# Shaping a nanobody against a Marinobacter DUF4376 protein

An arginine, long and charged, stands out among the small alanines on a helical face of the target, a DUF4376 domain-containing protein from Marinobacter. The binder is a nanobody modelled against that face. Every structure and every effect on binding described here comes from computation, not measurement.

Target sequence: MKRSLQLNPDNRPATWAQIRERRDAHETAPIATAFGTFDCDPRSDARMAGSIELFDSLPTLQEGKLIWKRADNSFIQLTKAELEQVYAEVKTNRAARGAILHVKAEQFRQMSPAPTPAQLADLSFWLEE

Starting nanobody: QVQLQESGGGLVQAGGSLRLSCAVSGSKSSSYVYGWYRQAPGKQREFVASITYTGDTIYRDSVKGRFTISRDNAKNTVYLQMNSLKPEDTAVYYCNAFRFVKTKNGEVVYYWGQGTQVTVSS

Modelled complex:
């Protein structure tokens, strides 16, 4: 059997809808910071912002630190200042990644052939130049 | 690799203005994000502002409306215009750059300048 004529669906060029869908999925993927990688979906963002706003009133503080679960399911203890820094980095790095993803989506739309769905599933593919 | 050199710091009275400059050299990638951080004595380094390669900007809430980050691609320079300065803005200001590396999670690499002192007297 020299070569199969059967095409793998994941090897066909992606449609614009598939490109957009993967762009949007990557936009809220966990984001790296100096303190590790954190969830950055809207619910996680709201929880972090709320924890900062009410930090000094939180009943679960232990010696001025809040325990936070990172995206890899590890735990980190953060002071208020450290949590503020994490949140600033999450917002900044997510916005920067989002800008890259939107520019890349338009570039992929113009390609002939467009990238495959398997390539688009790999976040690093979107972040390379 | 990118190299960053800050300038423009100094002593200024409250209500005054300064413009910080960050000369960028060695850059090979359009995906670098540039920004400014600051560190006051005895405090953690804190985010001030950032600008992406597409020109999107993000500011720390306490400086929004007073500080403006910009870049001049022809001069490979990033600026921080600081208006209505307060004594609380006194710090060493660091230019930084970061890029995402080719990893599963899009890890970041940070590069830092040496810093420039800003002192705001009351």
């Amino acid at each position: 059997m020299k070569r199969s004529l059967q095409l793998n669906p994941d090897n066909r060029p992606a449609t614009w809808a598939q490109i957009r869908e993967r762009r949007d999925a990557h936009e809220t993927a966990p984001i790296a910071t100096a303190f590790g990688t954190f969830d950055c979906d809207p619910r996680s963002d709201a929880r972090m912002a709320g924890s900062i706003e009410l930090f000094d009133s939180l009943p679960t503080l232990q010696e001025g630190k809040l325990i936070w679960k990172r995206a890899d399911n590890s735990f980190i203890q953060l002071t208020k200042a450290e949590l503020e820094q994490v949140y600033a980095e999450v917002k900044t790095n997510r916005a920067a990644r989002g800008a890259i993803l939107h520019v890349k989506a338009e570039q992929f739309r113009q390609m002939s052939p467009a990238p495959t769905p398997a390539q688009l599933a790999d976040l690093s593919f979107w972040l390379e130049e | 690799q990118v190299q960053l050199q800050e300038s423009g710091g100094g002593l200024v009275q409250a209500g005054g203005s300064l413009r910080l400059s960050c000369a960028v050299s060695g850059s090979k990638s359009s995906s670098y994000v540039y920004g400014w951080y600051r560190q006051a004595p005895g405090k953690q380094r804190e985010f001030v502002a950032s600008i992406t390669y597409t020109g999107d900007t993000i500011y720390r809430d306490s400086v929004k409306g007073r500080f403006t980050i910009s870049r001049d691609n022809a001069k490979n320079t990033v600026y921080l215009q600081m208006n209505s300065l307060k004594p609380e803005d006194t710090a060493v200001y660091y230019c930084n750059a970061f890029r995402f590396v080719k990893t599963k999670n899009g890890e970041v690499v940070y590069y830092w300048g040496q810093g420039t002192q800003v002192t705001v007297s009351s």

Numbering is sequential along each chain, with no antibody scheme, which makes the arginine target R97. Residues belong to the binder unless marked as the target's. Each step mutates the running best, initially the starting nanobody, and is compared with it.

## CDR3 on the helical face, with CDR1 alongside

Step 1. What do S30N and F100L do together?

Result: The pair is predicted to be strongly deleterious and is dropped. F100 in CDR3 rests against target I31, N93, A96, R97, I100 and L127, while S30 in CDR1 has no stable contact. The variant cannot be placed reliably. Leucine may cover this broad patch less well than a flat ring, though neither mutation is tested alone.

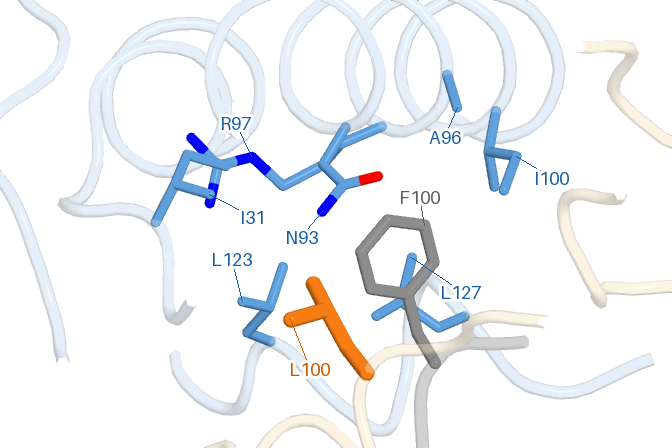
F100L near target N93, A96, R97 and I100, with the old side chain gray, the new one orange and target residues blue. Here and below, any dashes link polar atoms that lie close in one sampled model; a bond that most other predictions lack is treated as absent in the text.

Step 2. How does S31N with F100V fare?

Result: The modelled interaction gets much weaker, so the start remains the running best. S31 in CDR1 only grazes target I100 and E129, making the loss of the F100 ring the likelier cause. The variant's position on the target is uncertain.

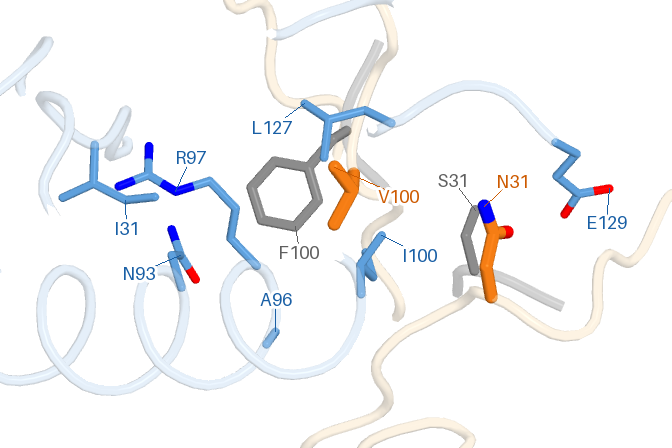
F100V and S31N, overlaid on the earlier pose, near target A96, R97, I100 and E129.

## CDR2 and the CDR1 edge

Step 3. What follows from K28G and D56H?

Result: These mutations are predicted to be harmful and are not kept. Neither K28 in CDR1 nor D56 in CDR2 touches the target steadily, and the variant has no dependable placement, so contacts do not explain the loss.

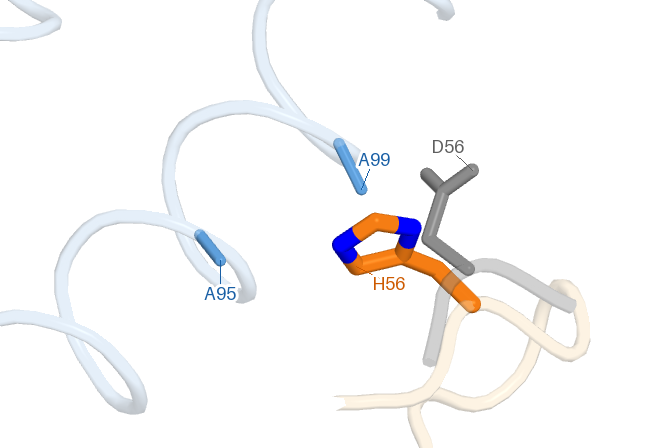
D56H near target A95 and A99.

Step 4. What happens with Y53N and T54Q in CDR2?

Result: A much weaker modelled interaction rules the pair out. Y53 lies against target I100, and T54 just brushes target A99. The new contacts are uncertain, but a small polar asparagine is plausibly a poor substitute for a ring beside isoleucine.

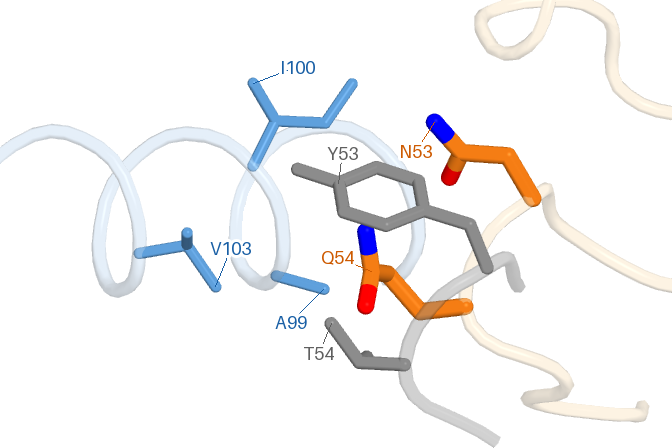
Y53N and T54Q beside target A99, I100 and V103.

## The flanks of CDR3 and the neighbouring loops

Step 5. What is the effect of S30R with Y110K?

Result: The combination is predicted to be deleterious and is set aside. Y110 in CDR3 hydrogen-bonds to target E89 and N93, whereas S30 has no steady partner. The variant adopts no clear pose, and either mutation could be responsible.

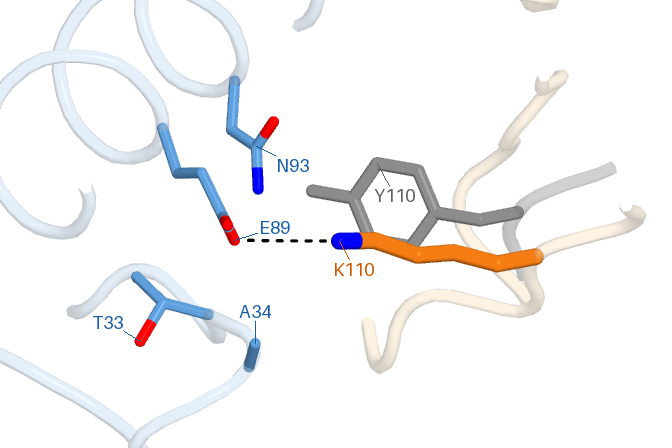
Y110K near target T33, A34, E89 and N93.

Step 6. How about K104W with Y110L?

Result: This pair is predicted to be very harmful, and the running best stands. K104 in CDR3 only skims target L123. Leucine cannot form the side-chain hydrogen bonds of Y110, and tryptophan adds bulk at 104, but without a reliable pose the cause stays open.

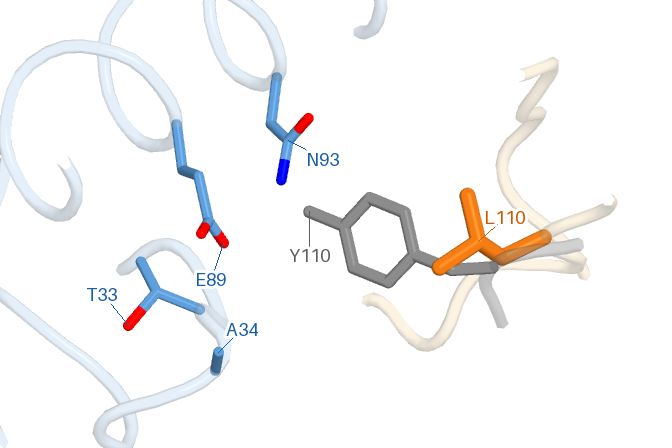
Y110L near target T33, A34, E89 and N93.

Step 7. Where do T54N and K102Y lead?

Result: The modelled interaction gets weaker, and both are discarded. K102 in CDR3 lies against target E128, while T54 is marginal to the interface. Tyrosine may forfeit an attraction between opposite charges, although the variant's contacts are unresolved.

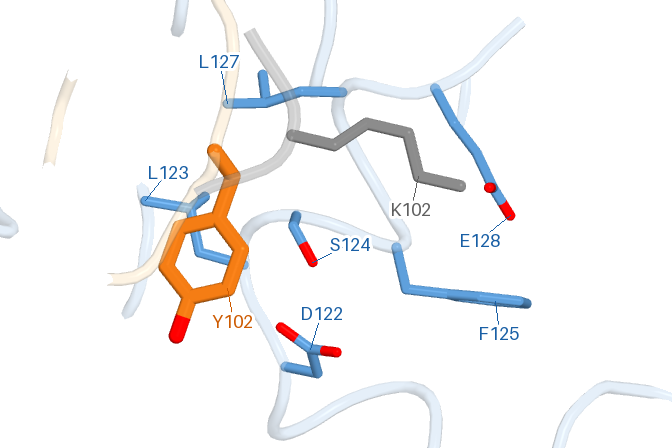
K102Y, overlaid on the earlier pose, near target S124, L127 and E128.

Step 8. What do K28V and S31I bring to CDR1?

Result: They are predicted to be harmful, leaving the start in place. Both put branched hydrocarbon side chains where there is little or no target contact. No convincing pose emerges, and the old contacts offer little explanation.

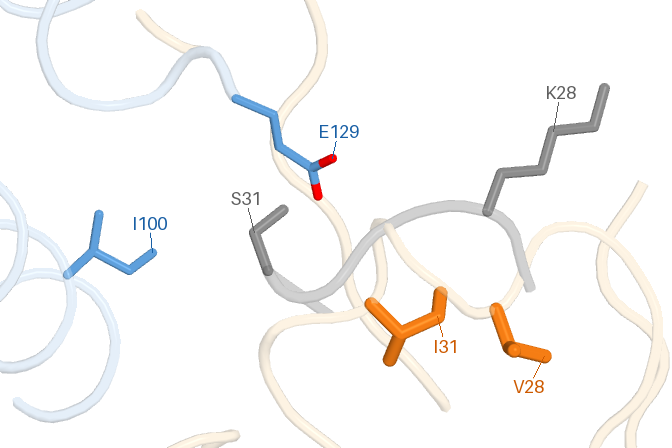
S31I and K28V, overlaid on the earlier pose, with target I100 and E129.

## The end of CDR2 and the far side of CDR3

Step 9. What comes of I58V with N105W?

Result: The pair is predicted to be strongly beneficial and becomes the running best. In CDR2, V58 keeps the isoleucine's contacts with target K91 and T92 and adds target A88. In CDR3, N105 only grazes target L123, whereas W105 settles against target P30 and T37.

Elsewhere, framework Y37 gains a hydrogen bond to target E89, T52 reaches target A95 and Y53 reaches target A96, while F98 leaves target T92. The large indole may bury more surface and the shorter valine may allow closer seating, but their contributions cannot be separated.

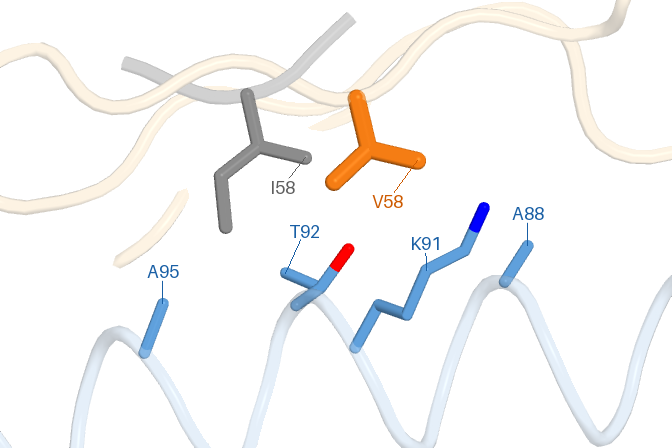
I58V beside target A88, K91, T92 and A95.

Step 10. How does this design respond to V108W and Y110D?

Result: Its modelled interaction gets far weaker, so neither mutation stays. V108 in CDR3 lightly touches target A32 and N93. Y110 lies on target A34 and hydrogen-bonds to target E89 and N93. The variant cannot be placed with confidence; aspartate might repel target E89, or tryptophan might crowd the site.

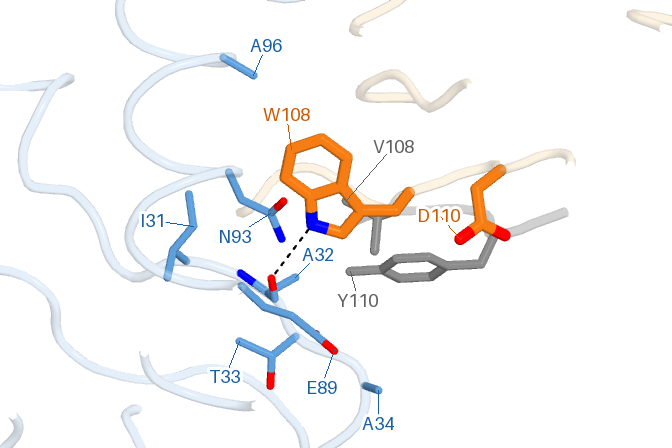
V108W and Y110D near target A32, A34, E89 and N93.

Step 11. What if F100Y accompanies Y110L?

Result: The change is predicted to be highly deleterious and is rejected. F100 sits against target I31, N93, A96, R97 and I100, where an added hydroxyl may fit poorly. However, the new pose is uncertain, and Y110L also features in the large loss of step 6.

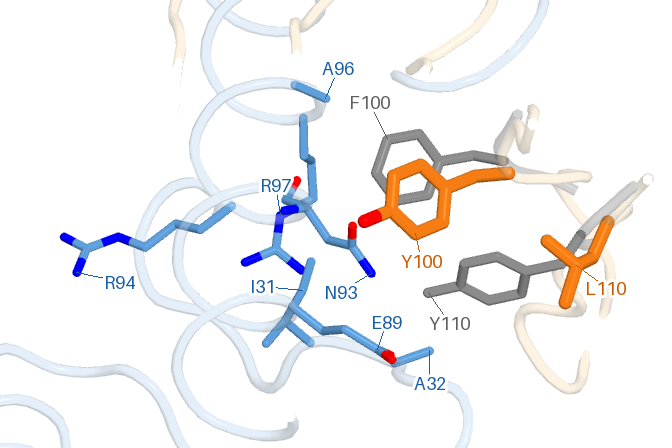
F100Y and Y110L, overlaid on the earlier pose, near target E89, N93, A96 and R97.

Step 12. What do K104S and Y110R do?

Result: Together they are predicted to be helpful, and both join the running best. S104 brushes target L123, as the lysine does, and also target L127. R110 has no steady contact, giving up the tyrosine's packing and hydrogen bonds, so those bonds appear dispensable here.

W105 now rests on target R97 and L101. Against that, F98 loses target N93, F100 loses target I31, K102 loses target E128, and framework D61 comes near the like-charged target E84. Better seating of the tryptophan may outweigh these costs, but neither mutation can be credited alone.

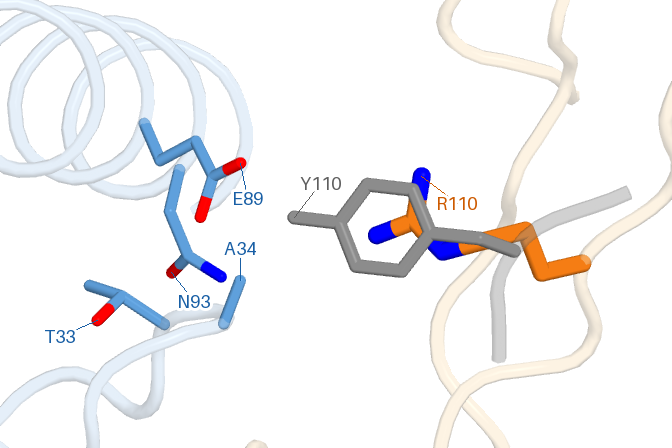
Y110R with target T33, A34, E89 and N93.

## Opposite target T92 and A96

Step 13. How do V33M and S50Y fare?

Result: They are predicted to be very harmful and are dropped. S50 in CDR2 nestles against target T92 and hydrogen-bonds to it, while V33 in CDR1 grazes target T92 and A96. Larger side chains may lack room so near the helix, though there is no reliable pose to confirm it.

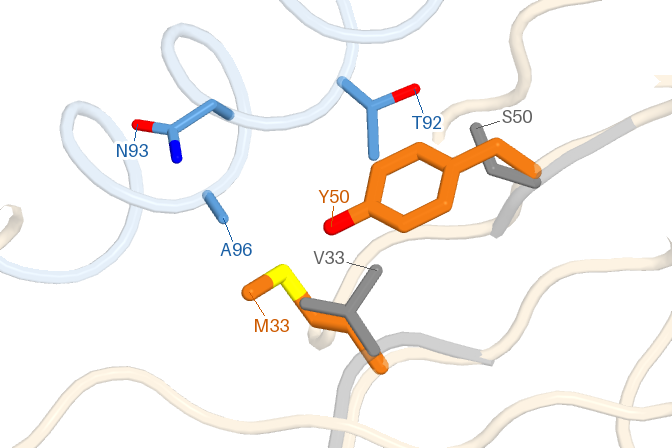
S50Y and V33M, overlaid on the earlier pose, beside target T92, N93 and A96.

Step 14. What about T52M with K102F?

Result: The modelled interaction gets much weaker, and the running best is unchanged. M52 in CDR2 keeps the threonine's contacts with target A95 and A96 and adds target T92. F102, like the lysine, only skims target S124 and L127. R60 gains hydrogen bonds to target Q85 and the backbone of target A81, but Y37 loses its bond to target E89. The nanobody may shift unfavorably, though the contacts do not clearly explain so large a loss.

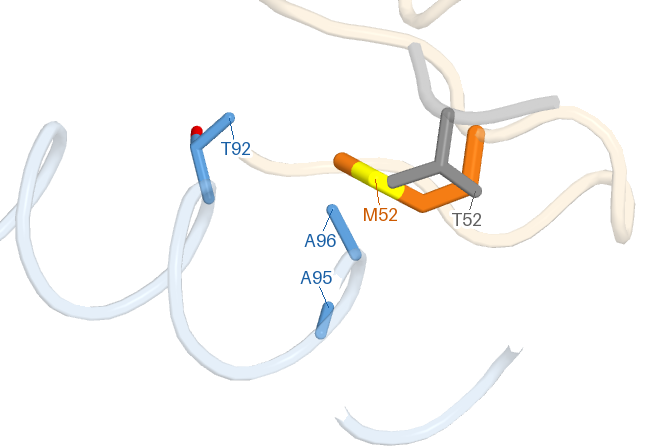
T52M beside target T92, A95 and A96.

## CDR3 near target L127

Step 15. What follows from K102P and E107K in CDR3?

Result: The pair is predicted to be strongly deleterious and is not kept. K102 touches the target only lightly, and E107 has no stable contact. The variant's placement is unclear; proline may distort the loop, or the charge reversal may matter.

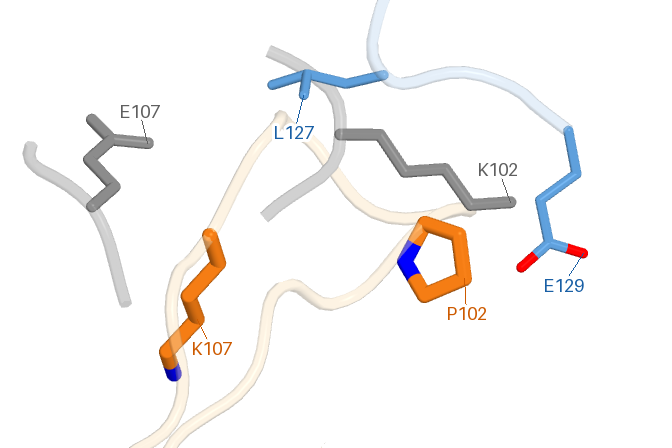
K102P and E107K, overlaid on the earlier pose, with target L127 and E129.

Step 16. What is the effect of V33A and K102E?

Result: A far weaker modelled interaction excludes both. Alanine trims a side chain that grazes target T92 and A96, and glutamate brings negative charge toward the target's acidic tail. Either could contribute, but the new contacts are unresolved.

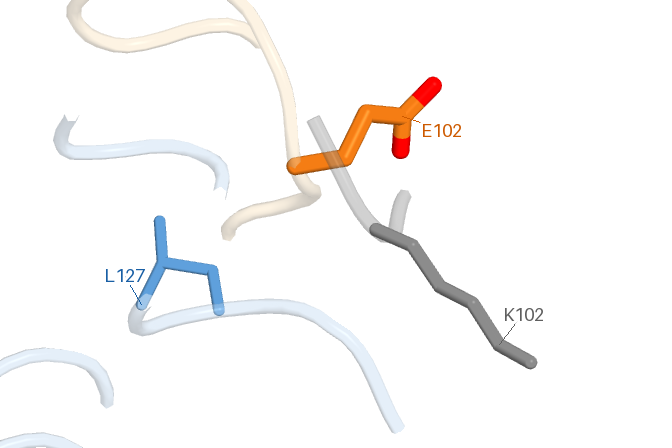
K102E near target L127.

Step 17. What happens when Y32N accompanies K102P?

Result: This pair is predicted to be very harmful, and the running best stays. Y32 in CDR1 has no steady target contact, and the variant has no trustworthy pose. The proline shared with step 15 suggests a problem of loop shape, without proving one.

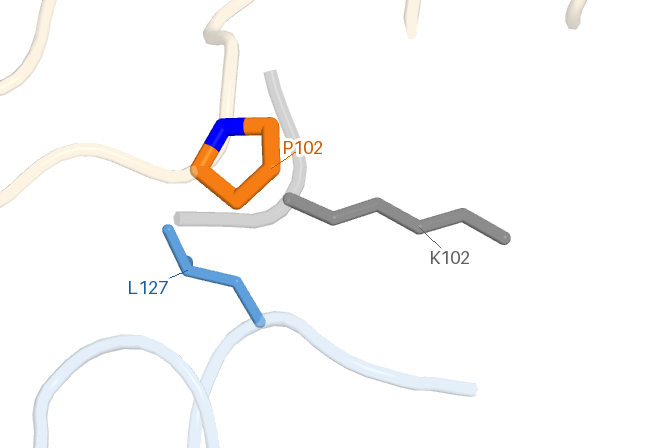
K102P, overlaid on the earlier pose, near target L127.

## The whole interface

The best design overall comes from step 12. It carries I58V, K104S, N105W and Y110R, and its confidently modelled interaction is predicted to be much stronger than that of the start.

Final nanobody: QVQLQESGGGLVQAGGSLRLSCAVSGSKSSSYVYGWYRQAPGKQREFVASITYTGDTVYRDSVKGRFTISRDNAKNTVYLQMNSLKPEDTAVYYCNAFRFVKTSWGEVVRYWGQGTQVTVSS

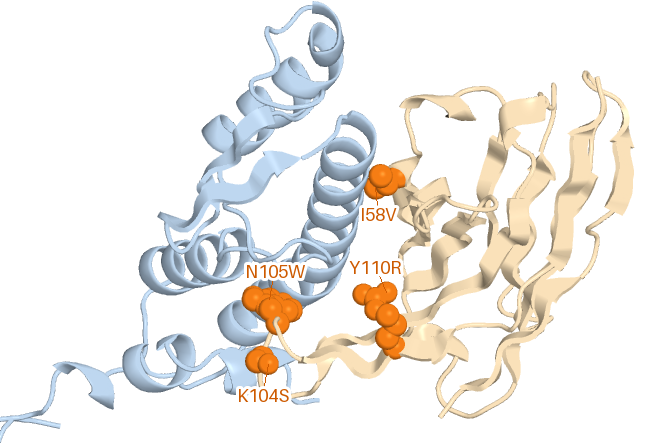
The final complex, with the target pale blue, the binder pale orange and side chains that differ from the start as orange spheres.

The predictions favor aromatic side chains on the target's helical face. F100 covers target N93, A96, R97 and I100, and Y53 covers target A96, A99 and I100. W105 lies against target R97, L101, L123 and L127 and hydrogen-bonds to the backbone of target H26. F47 meets target Q85 and A88, F98 meets target T92, and Y37 hydrogen-bonds to target E89.

Between the rings, the models favor compact residues: S50 bonding to target T92, T52 against target A95 and A96, and V58 against target A88 and K91. S104 and R110 are favored as a pair despite little direct contact.

Because every mutation is tried with a partner, the cautions are tentative. The predictions argue against replacing F100 or Y53, enlarging S50 or T52, resizing V33, exchanging K102 for a proline, acidic or aromatic residue, and putting leucine or aspartate at binder position 110.